# Restriction endonuclease and a nanobody: a walk through single and combined substitutions

The target is a restriction endonuclease, possibly one domain of it. Both the structures and the binding effects described here were computed by structure-based prediction; none was measured.

Target sequence: MILKDKYEIPKDLFDEAYDYANKSKRYTSNRHDFHKGGLSNKRQKMFEGKLGEKAVKMFFNDNNINYKEDSTNFDERDDYDFLLENNTISLKIDVKTRTEDFHIRTLEMVEQAKSHPKDIFISVRLYRETNTVELLGWFTFKDMIEKNQIENLGYLDNYVMYDSDLRPMEDFEKILTKFKSTS

Starting nanobody: QVQLVETGGGLVQAGGSLRLSCAASGRTFSIDAMAWFRQAPGTEREFVALILVHGITDYADSVKGRFVISRDNDKNMAYLQMNSLKSEDTAIYYCGAGVDNEFPGNPKESVYDYWGQGTQVTVSS

The two are predicted to dock like this:
């Protein structure tokens, strides 16, 4: 399995992520905008999340993985970021992107987990200064449910997975081999 | 070994309700997921609903809002409450159970290791 320490996001994928975040006029920045690249706070978070997804796409491509990307419009939420599918199983994957050095946990809202369950979560860190992404680790829905760490972080309950709870990316190979592309 | 027995099938008028039960017995250590599938004559078996040991559910689009799956983990029972029944719901309903699966709760048949013999549901117009 090919795994890089960090994924430098190439210009074409960067531009795709930026265009995705910038598609709706209701999210256009105003003159008091403090965001990098002129995006609103909400659009900046969408852009950063999409950059995390691009790094995972690069990882899958490096390993010749057959996947589908979420093709829904940005107004439709929470289907999946990636789908891995063969004749026997379908795996919905979400990418969880974080940007701050002090973030040590990955969150999934309890109601989101109930209404739009995913099979796998990949935790990534975006380094804004270099547009590089580190793949921190992964966990399954079963890992999250069995760990059962729930915190109220203001107003909604979240499942919490700390960095120590993540499976190392090296262990993801056993999943990936089931979805290799025939070239 | 897990044995599954479905009960509660029968004849019901359109717009009516019916409740199916699935009892799991035998040498079981963990049932991660229980599911209902159905098969009408001349069709492939189709996913209806699933429930995980922790209460998370999923439904086929054709039954969302009409059917409710539940389970009693202490009794290893699953239930399917079927409301607002239509003639299209006429089928043999099968209960499936997944044991110790890393990815429980999948709409594909292959992730369920054990199956009951089915119970007939007939919806008359």
């Amino acid at each position: 399995m090919i795994l890089k320490d960090k994924y430098e996001i190439p210009k074409d994928l960067f531009d795709e992520a930026y265009d995705y975040a910038n598609k709706s006029k209701r999210y256009t920045s105003n003159r008091h905008d403090f965001h990098k690249g002129g995006l609103s706070n909400k659009r900046q978070k969408m852009f950063e999340g999409k950059l995390g997804e691009k790094a995972v796409k690069m990882f899958f491509n490096d390993n010749n993985i057959n996947y589908k990307e979420d093709s829904t419009n940005f107004d439709e939420r929470d289907d999946y970021d990636f789908l891995l599918e063969n004749n026997t199983i379908s795996l919905k994957i979400d990418v969880k992107t974080r940007t701050e050095d002090f973030h040590i946990r990955t969150l999934e809202m309890v109601e989101q987990a109930k209404s739009h369950p995913k099979d796998i979560f990949i935790s990534v860190r975006l380094y804004r200064e270099t547009n590089t992404v580190e793949l921190l680790g992964w966990f399954t829905f079963k890992d999250m449910i069995e760990k059962n760490q729930i915190e109220n972080l203001g107003y909604l309950d979240n499942y919490v997975m700390y960095d120590s709870d993540l499976r190392p990316m090296e262990d993801f190979e056993k999943i990936l081999t089931k979805f290799k592309s025939t070239s | 070994q897990v044995q599954l027995v479905e009960t509660g099938g029968g004849l019901v008028q359109a717009g009516g309700s019916l409740r199916l039960s699935c009892a799991a017995s035998g040498r079981t250590f963990s049932i991660d997921a229980m599911a209902w599938f159905r098969q009408a004559p001349g069709t492939e078996r189709e996913f209806v609903a699933l429930i995980l040991v922790h209460g998370i559910t999923d439904y086929a689009d054709s039954v969302k809002g009409r059917f409710v799956i539940s389970r009693d983990n202490d009794k290893n029972m699953a239930y399917l409450q079927m409301n607002s029944l239509k003639s299209e719901d006429t089928a043999i309903y099968y209960c499936g159970a997944g044991v110790d699966n890393e990815f429980p709760g999948n709409p594909k048949e292959s992730v369920y290791d054990y199956w009951g013999q089915g119970t007939q549901v007939t919806v008359s117009s």

## Step 1: P107R

We begin in the binder's third CDR loop, CDR3, counting residues sequentially along each chain. Pro107 had no steady contact with the target, and this substitution put a long, positively charged side chain in its place.

Predicted binding was improved, and P107R joined the baseline. Yet Arg107 made no steady target contact either, so the contacts do not explain the gain.

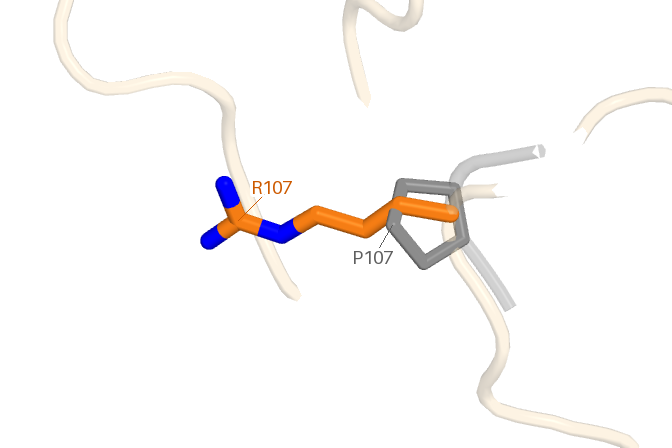
Close-up of P107R, with the old side chain in gray and the new one in orange; no target residue is close enough to be drawn in blue. In every panel, a dashed line is a polar contact in that particular model; the text follows the consensus of the predictions, so the two can differ.

## Step 2: V111Q

Near the end of CDR3, the binder's Val111 packed against the target's Ile89, a strand residue. The substitution exchanged a nonpolar side chain for a longer, polar one.

The modelled interface improved, and V111Q was carried forward. Gln111 still packed on Ile89, and its side chain also hydrogen-bonded to the backbone of the target's Thr88. That added polar contact probably helped, although the binder's Leu52 and His54 loosened their packing on the target's Phe141 and Ile145.

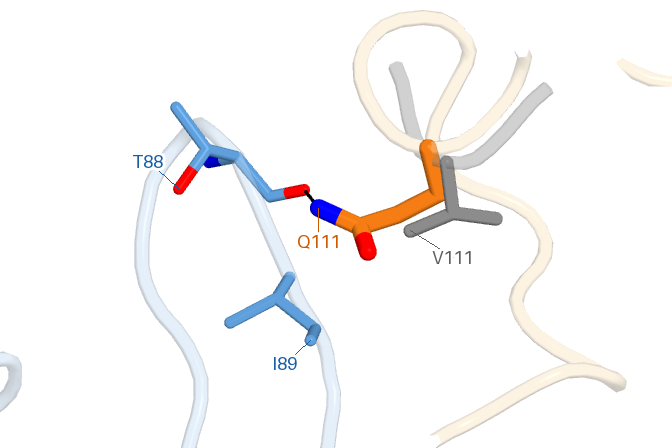
Close-up of V111Q, with the target's Thr88 and Ile89.

## Step 3: L52Y, N106G and K108V

Three substitutions came together here. In CDR2, Leu52 lightly touched the target's Phe141. In CDR3, Asn106 packed on Ile89 and Ser90, and its side chain hydrogen-bonded to the backbone of Ser90. Lys108 formed a salt bridge with the target's Glu85, hydrogen-bonded to the backbone of Asn86, and packed along Glu85, Asn87, Thr88 and Ile89.

The trio was far less likely to bind, by the model, so the baseline stayed put. No reliable placement emerged, leaving no new contacts to read. Valine cannot replace lysine's charge opposite Glu85, which may have contributed, but this step could not separate the three effects.

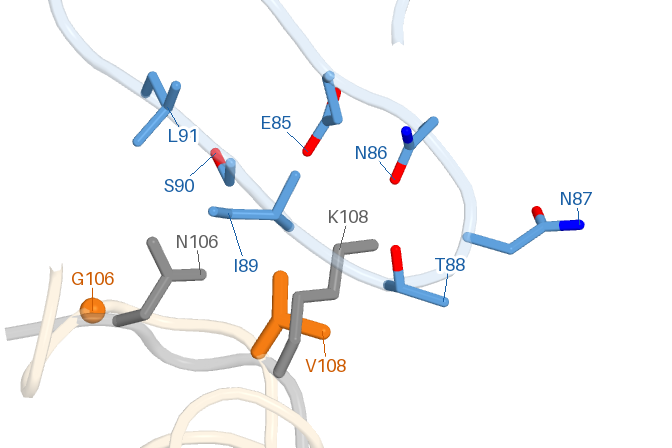
Close-up of K108V and N106G, with target residues Glu85, Asn86, Asn87, Thr88, Ile89, Ser90 and Leu91.

## Step 4: L52K

Position 52 returned, this time alone. The binder's Leu52 still made only light contact with the target's Phe141, a helix residue, and the substitution gave it a positive charge.

The result was a large predicted loss, and Leu52 was kept. The lysine variant had no dependable modelled pose. A likely reason is that a charged side chain suited the nonpolar surroundings of Phe141 poorly, even though the original contact looked modest.

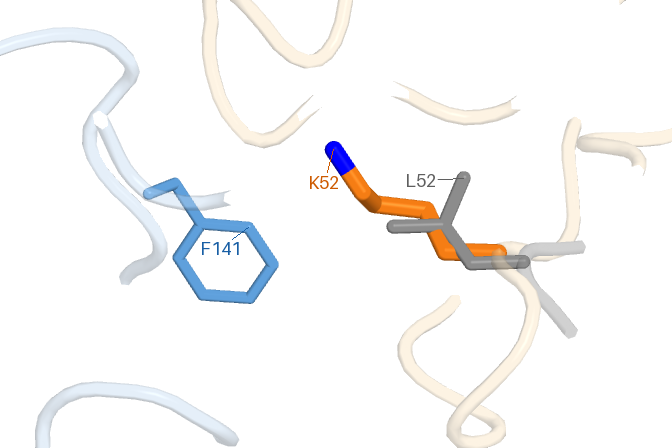
Close-up of L52K, with the variant laid onto the earlier design's pose and the target's Phe141 shown.

## Step 5: F103A

Now to CDR3's large aromatic residue. The binder's Phe103 packed against six target residues: Ile89, Leu91, Asp119, Ile120, Thr140 and Ile175. Alanine kept the position nonpolar but removed most of the side chain.

The modelled interface deteriorated sharply, and the baseline was unchanged. The prediction did not settle on a trustworthy arrangement for Ala103. The likely cause is lost size: alanine is too small to replace the broad packing of phenylalanine.

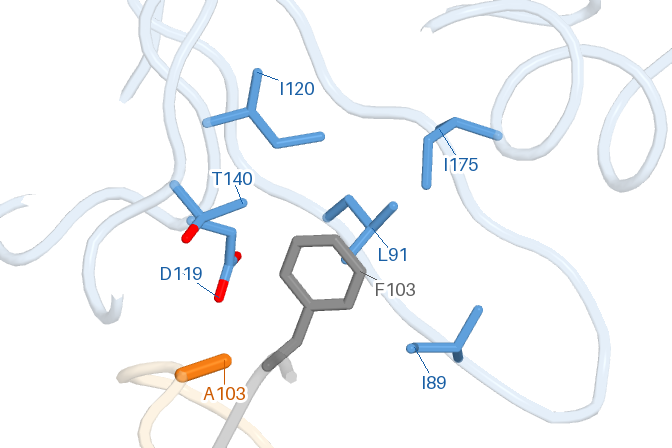
Close-up of F103A, with the variant laid onto the earlier design's pose and the target's Ile89, Leu91, Asp119, Ile120, Thr140 and Ile175.

## Step 6: F103S

The same phenylalanine, with the same six target neighbors, was next exchanged for serine, which is small and polar.

F103S was expected to be a much weaker binder, so Phe103 remained. Again, no contacts could be read with confidence. Serine shares alanine's lack of bulk and adds polarity beside a largely nonpolar group of target residues, a plausible reason for the loss.

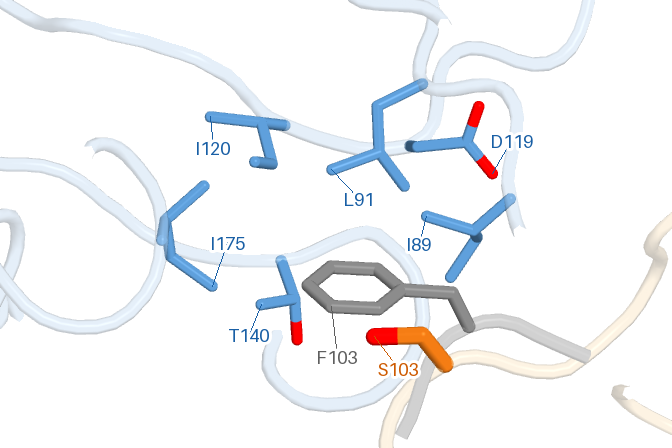
Close-up of F103S, with the variant laid onto the earlier design's pose and the target's Ile89, Leu91, Asp119, Ile120, Thr140 and Ile175.

## Step 7: G105L

Two residues along CDR3, Gly105 had no steady contact with the target. This substitution introduced a sizeable nonpolar side chain where there had been none.

G105L brought a predicted gain and entered the baseline. Leu105 packed on the target's Pro117 and Phe141, and this new nonpolar contact probably contributed. Elsewhere on the binder, Leu52 again packed on Phe141, His54 again packed on Ile145, and Glu102 gained a salt bridge with the target's Lys174.

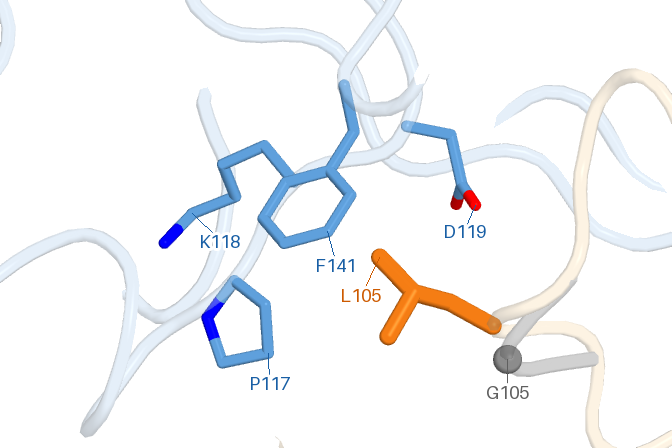
Close-up of G105L, with the target's Pro117, Lys118, Asp119 and Phe141.

## Step 8: A33S, N106A and S110A

Another set of three. Ala33, in CDR1, had no steady target contact. In CDR3, Asn106 packed on the target's Ile89 and Ser90 and its side chain hydrogen-bonded to the backbone of Ser90. Ser110 packed on Thr88 and hydrogen-bonded to that residue's backbone.

Together they were predicted to make a stronger binder, and all three were carried forward. Ser33 and Ala106 made no steady target contacts, while Ala110 kept only its packing on Thr88. Gln111 also lost its hydrogen bond to Thr88, and Leu105 gained packing on Asp119. The contact changes do not clearly explain the gain, nor can it be assigned to any one substitution.

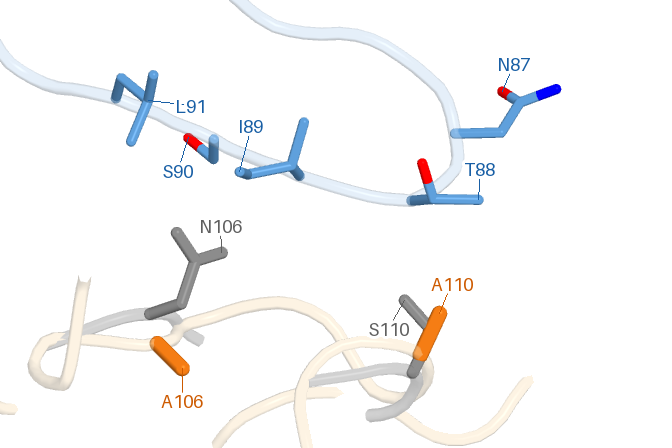
Close-up of N106A and S110A, with the target's Asn87, Thr88, Ile89, Ser90 and Leu91.

## Step 9: I56V, F103I and L105Q

Here three nonpolar binder residues changed at once. Ile56, in CDR2, packed on the target's Pro117 and Phe141. Phe103 packed on Leu91, Ile120, Thr140 and Ile175, and Leu105 on Pro117, Asp119 and Phe141.

The combination was far less likely to bind, by the model, and the baseline held. Its pose was too uncertain to yield new contacts. Isoleucine lacks phenylalanine's aromatic ring, and glutamine brings polarity to a mostly nonpolar contact; either could have hurt, but the step did not isolate them.

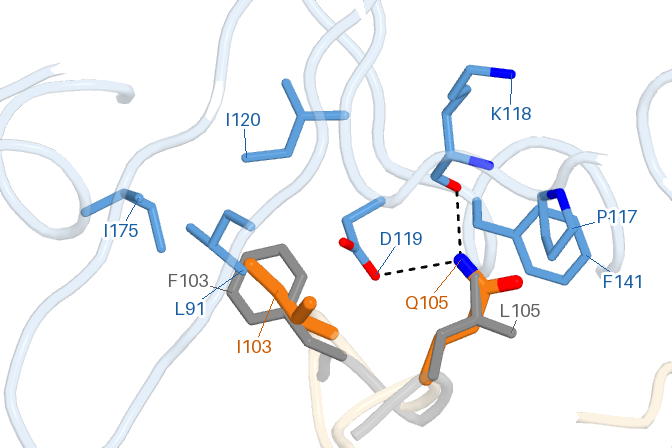
Close-up of F103I and L105Q, with the target's Leu91, Pro117, Lys118, Asp119, Ile120, Phe141 and Ile175.

## Step 10: D32I, F103N and P104K

The binder's Asp32, in CDR1, formed a salt bridge with the target's Lys142. In CDR3, Phe103 packed on Leu91, Ile120, Thr140 and Ile175, while Pro104 lightly touched Phe141 and Lys142. All three were substituted.

Predicted binding was greatly reduced, and none of the changes was kept. The model offered no firm view of the new side chains. D32I removed a negative charge facing Lys142, and P104K placed a positive one nearby, so charge may have mattered; so may the loss of Phe103. Their shares remain unknown.

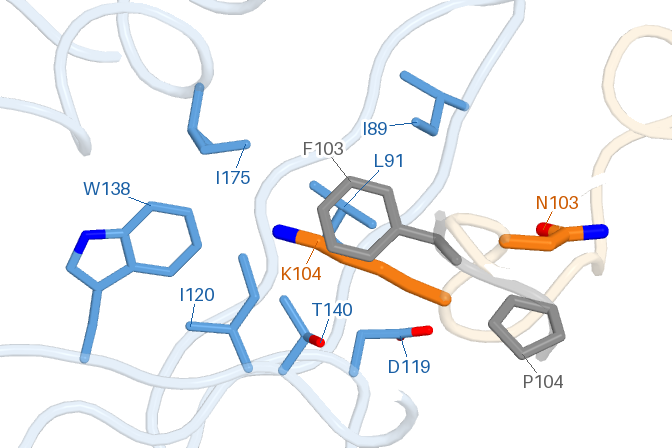
Close-up of F103N and P104K, with the variant laid onto the earlier design's pose and the target's Ile89, Leu91, Asp119, Ile120, Trp138, Thr140 and Ile175.

## Step 11: T57S

In CDR2, the binder's Thr57 made slight contact with the target's Lys114 and Pro117. Serine retained the hydroxyl group but lost a methyl.

Predicted binding was essentially unchanged, and the baseline kept Thr57. Ser57 made the same light contacts, consistent with a small change at a lightly used position.

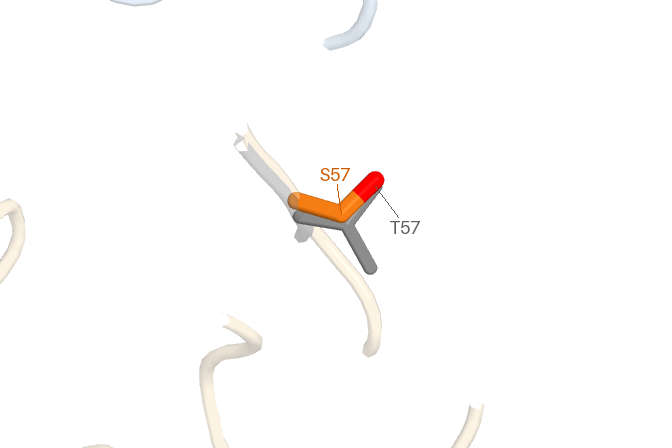
Close-up of T57S; no target residue is close enough to be drawn.

## Step 12: K108S

Lys108 was now tested alone. In this baseline it formed a salt bridge with the target's Glu85 and packed on Glu85, Thr88, Ile89 and Ser90. Serine was shorter and uncharged.

The outcome was a large predicted loss, and Lys108 stayed. Ser108's side chain hydrogen-bonded to the backbone of Thr88, and Ala106 picked up packing on Ile89. Against that, Leu105 lost its contact with Asp119 and Ala110 its packing on Thr88. The missing charge pairing with Glu85, along with lysine's longer reach, probably mattered most.

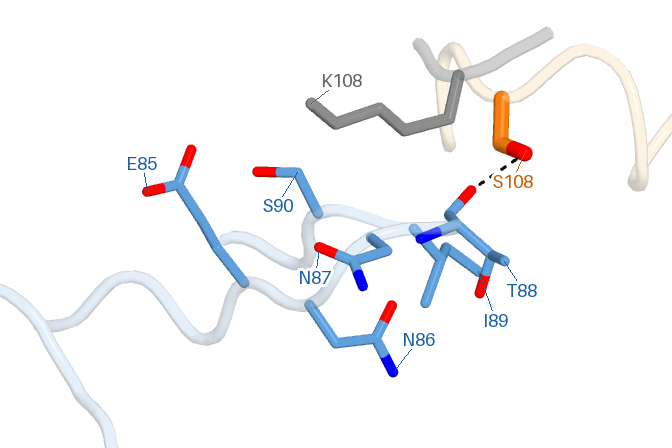
Close-up of K108S, with the target's Glu85, Asn86, Asn87, Thr88, Ile89 and Ser90.

## Step 13: L52I

Back in CDR2, the binder's Leu52 packed on the target's Phe141. Isoleucine offered the same size and nonpolar character with different branching.

The model saw no meaningful difference in binding, and Leu52 remained in the baseline. Ile52 also packed on Phe141, suggesting that either nonpolar shape could serve here.

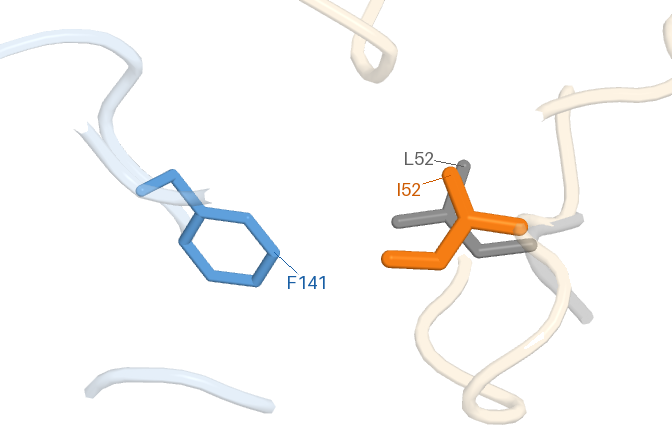
Close-up of L52I, with the target's Phe141.

## Step 14: L105V

The binder's Leu105 packed on the target's Pro117, Asp119 and Phe141. Valine was also nonpolar, but smaller.

L105V was expected to be a weaker binder, and the baseline kept leucine. Val105 still packed on Pro117 and Phe141 but lost Asp119. Arg107's side chain gained a hydrogen bond to the backbone of Pro117, which evidently did not compensate in the model. Valine's reduced reach is the likely reason.

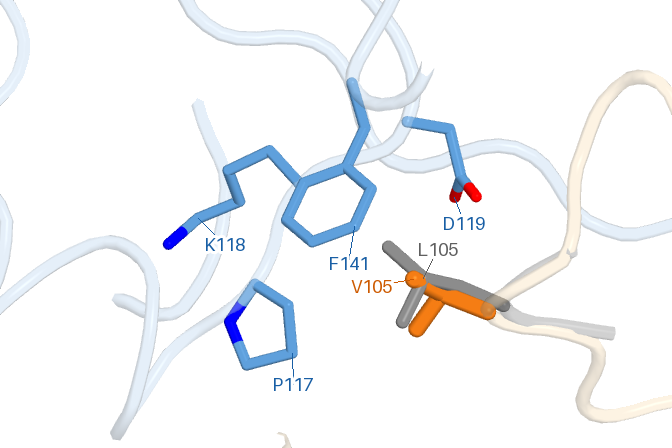
Close-up of L105V, with the target's Pro117, Lys118, Asp119 and Phe141.

## Step 15: D58S

In CDR2, the binder's Asp58 formed a salt bridge with the target's Lys92, a strand residue. Serine removed the negative charge.

By the model, binding was about the same, and the baseline kept Asp58. Ser58 only grazed Pro117. This salt bridge apparently contributed little to the prediction.

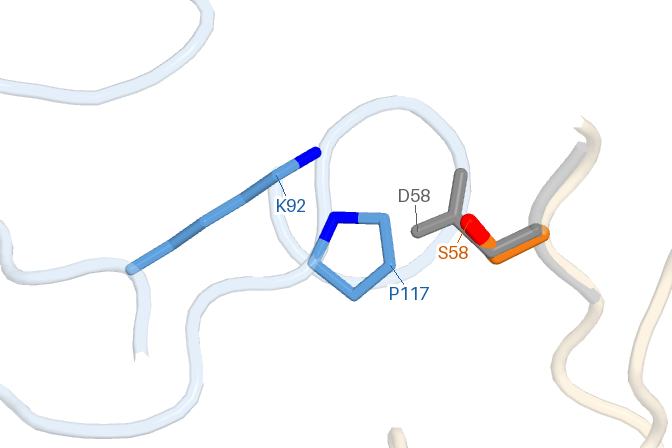
Close-up of D58S, with the target's Lys92 and Pro117.

## The resulting design

The overall best was the baseline set at step 8, carrying A33S, G105L, N106A, P107R, S110A and V111Q. It was predicted to bind far better than the starting nanobody, with a confident modelled interface.

Final nanobody: QVQLVETGGGLVQAGGSLRLSCAASGRTFSIDSMAWFRQAPGTEREFVALILVHGITDYADSVKGRFVISRDNDKNMAYLQMNSLKSEDTAIYYCGAGVDNEFPLARKEAQYDYWGQGTQVTVSS

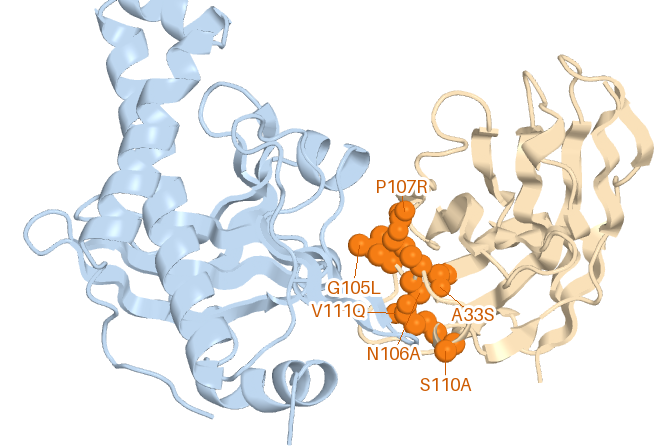
The whole final complex, with the target in pale blue, the binder in pale orange, and side chains that differ from the start as orange spheres.

## What this target wants from a binder

The predictions favor a large aromatic side chain at binder position 103, set against the target's Leu91, Ile120, Thr140 and Ile175. Alanine and serine each brought large predicted losses alone; isoleucine and asparagine appeared only in losing combinations, so their own effects are less certain.

Around the target's Phe141, nonpolar side chains are favored. At position 52, leucine and isoleucine were interchangeable, while lysine was strongly disfavored. At position 105, leucine did better than glycine or valine, so both nonpolar character and size seem useful.

At position 108, the model favors a long, positively charged side chain that can pair with Glu85. Serine cost much of the predicted binding, and valine fell within a losing trio. At position 111, glutamine was preferred to valine, though its hydrogen bond to Thr88 did not persist in the final design.

Not every polar contact deserves equal protection. Losing Asp58's salt bridge with Lys92 made no clear difference, and the side-chain hydrogen bonds of Asn106 and Ser110 were given up within a combination that improved the prediction. Asp32 faces Lys142 with a suitable charge, but its importance was never isolated. Arg107 is favored over proline for reasons the contacts leave open.

The main things to avoid, according to these predictions, are shrinking Phe103, putting a positive charge at position 52, and removing the charged reach of Lys108.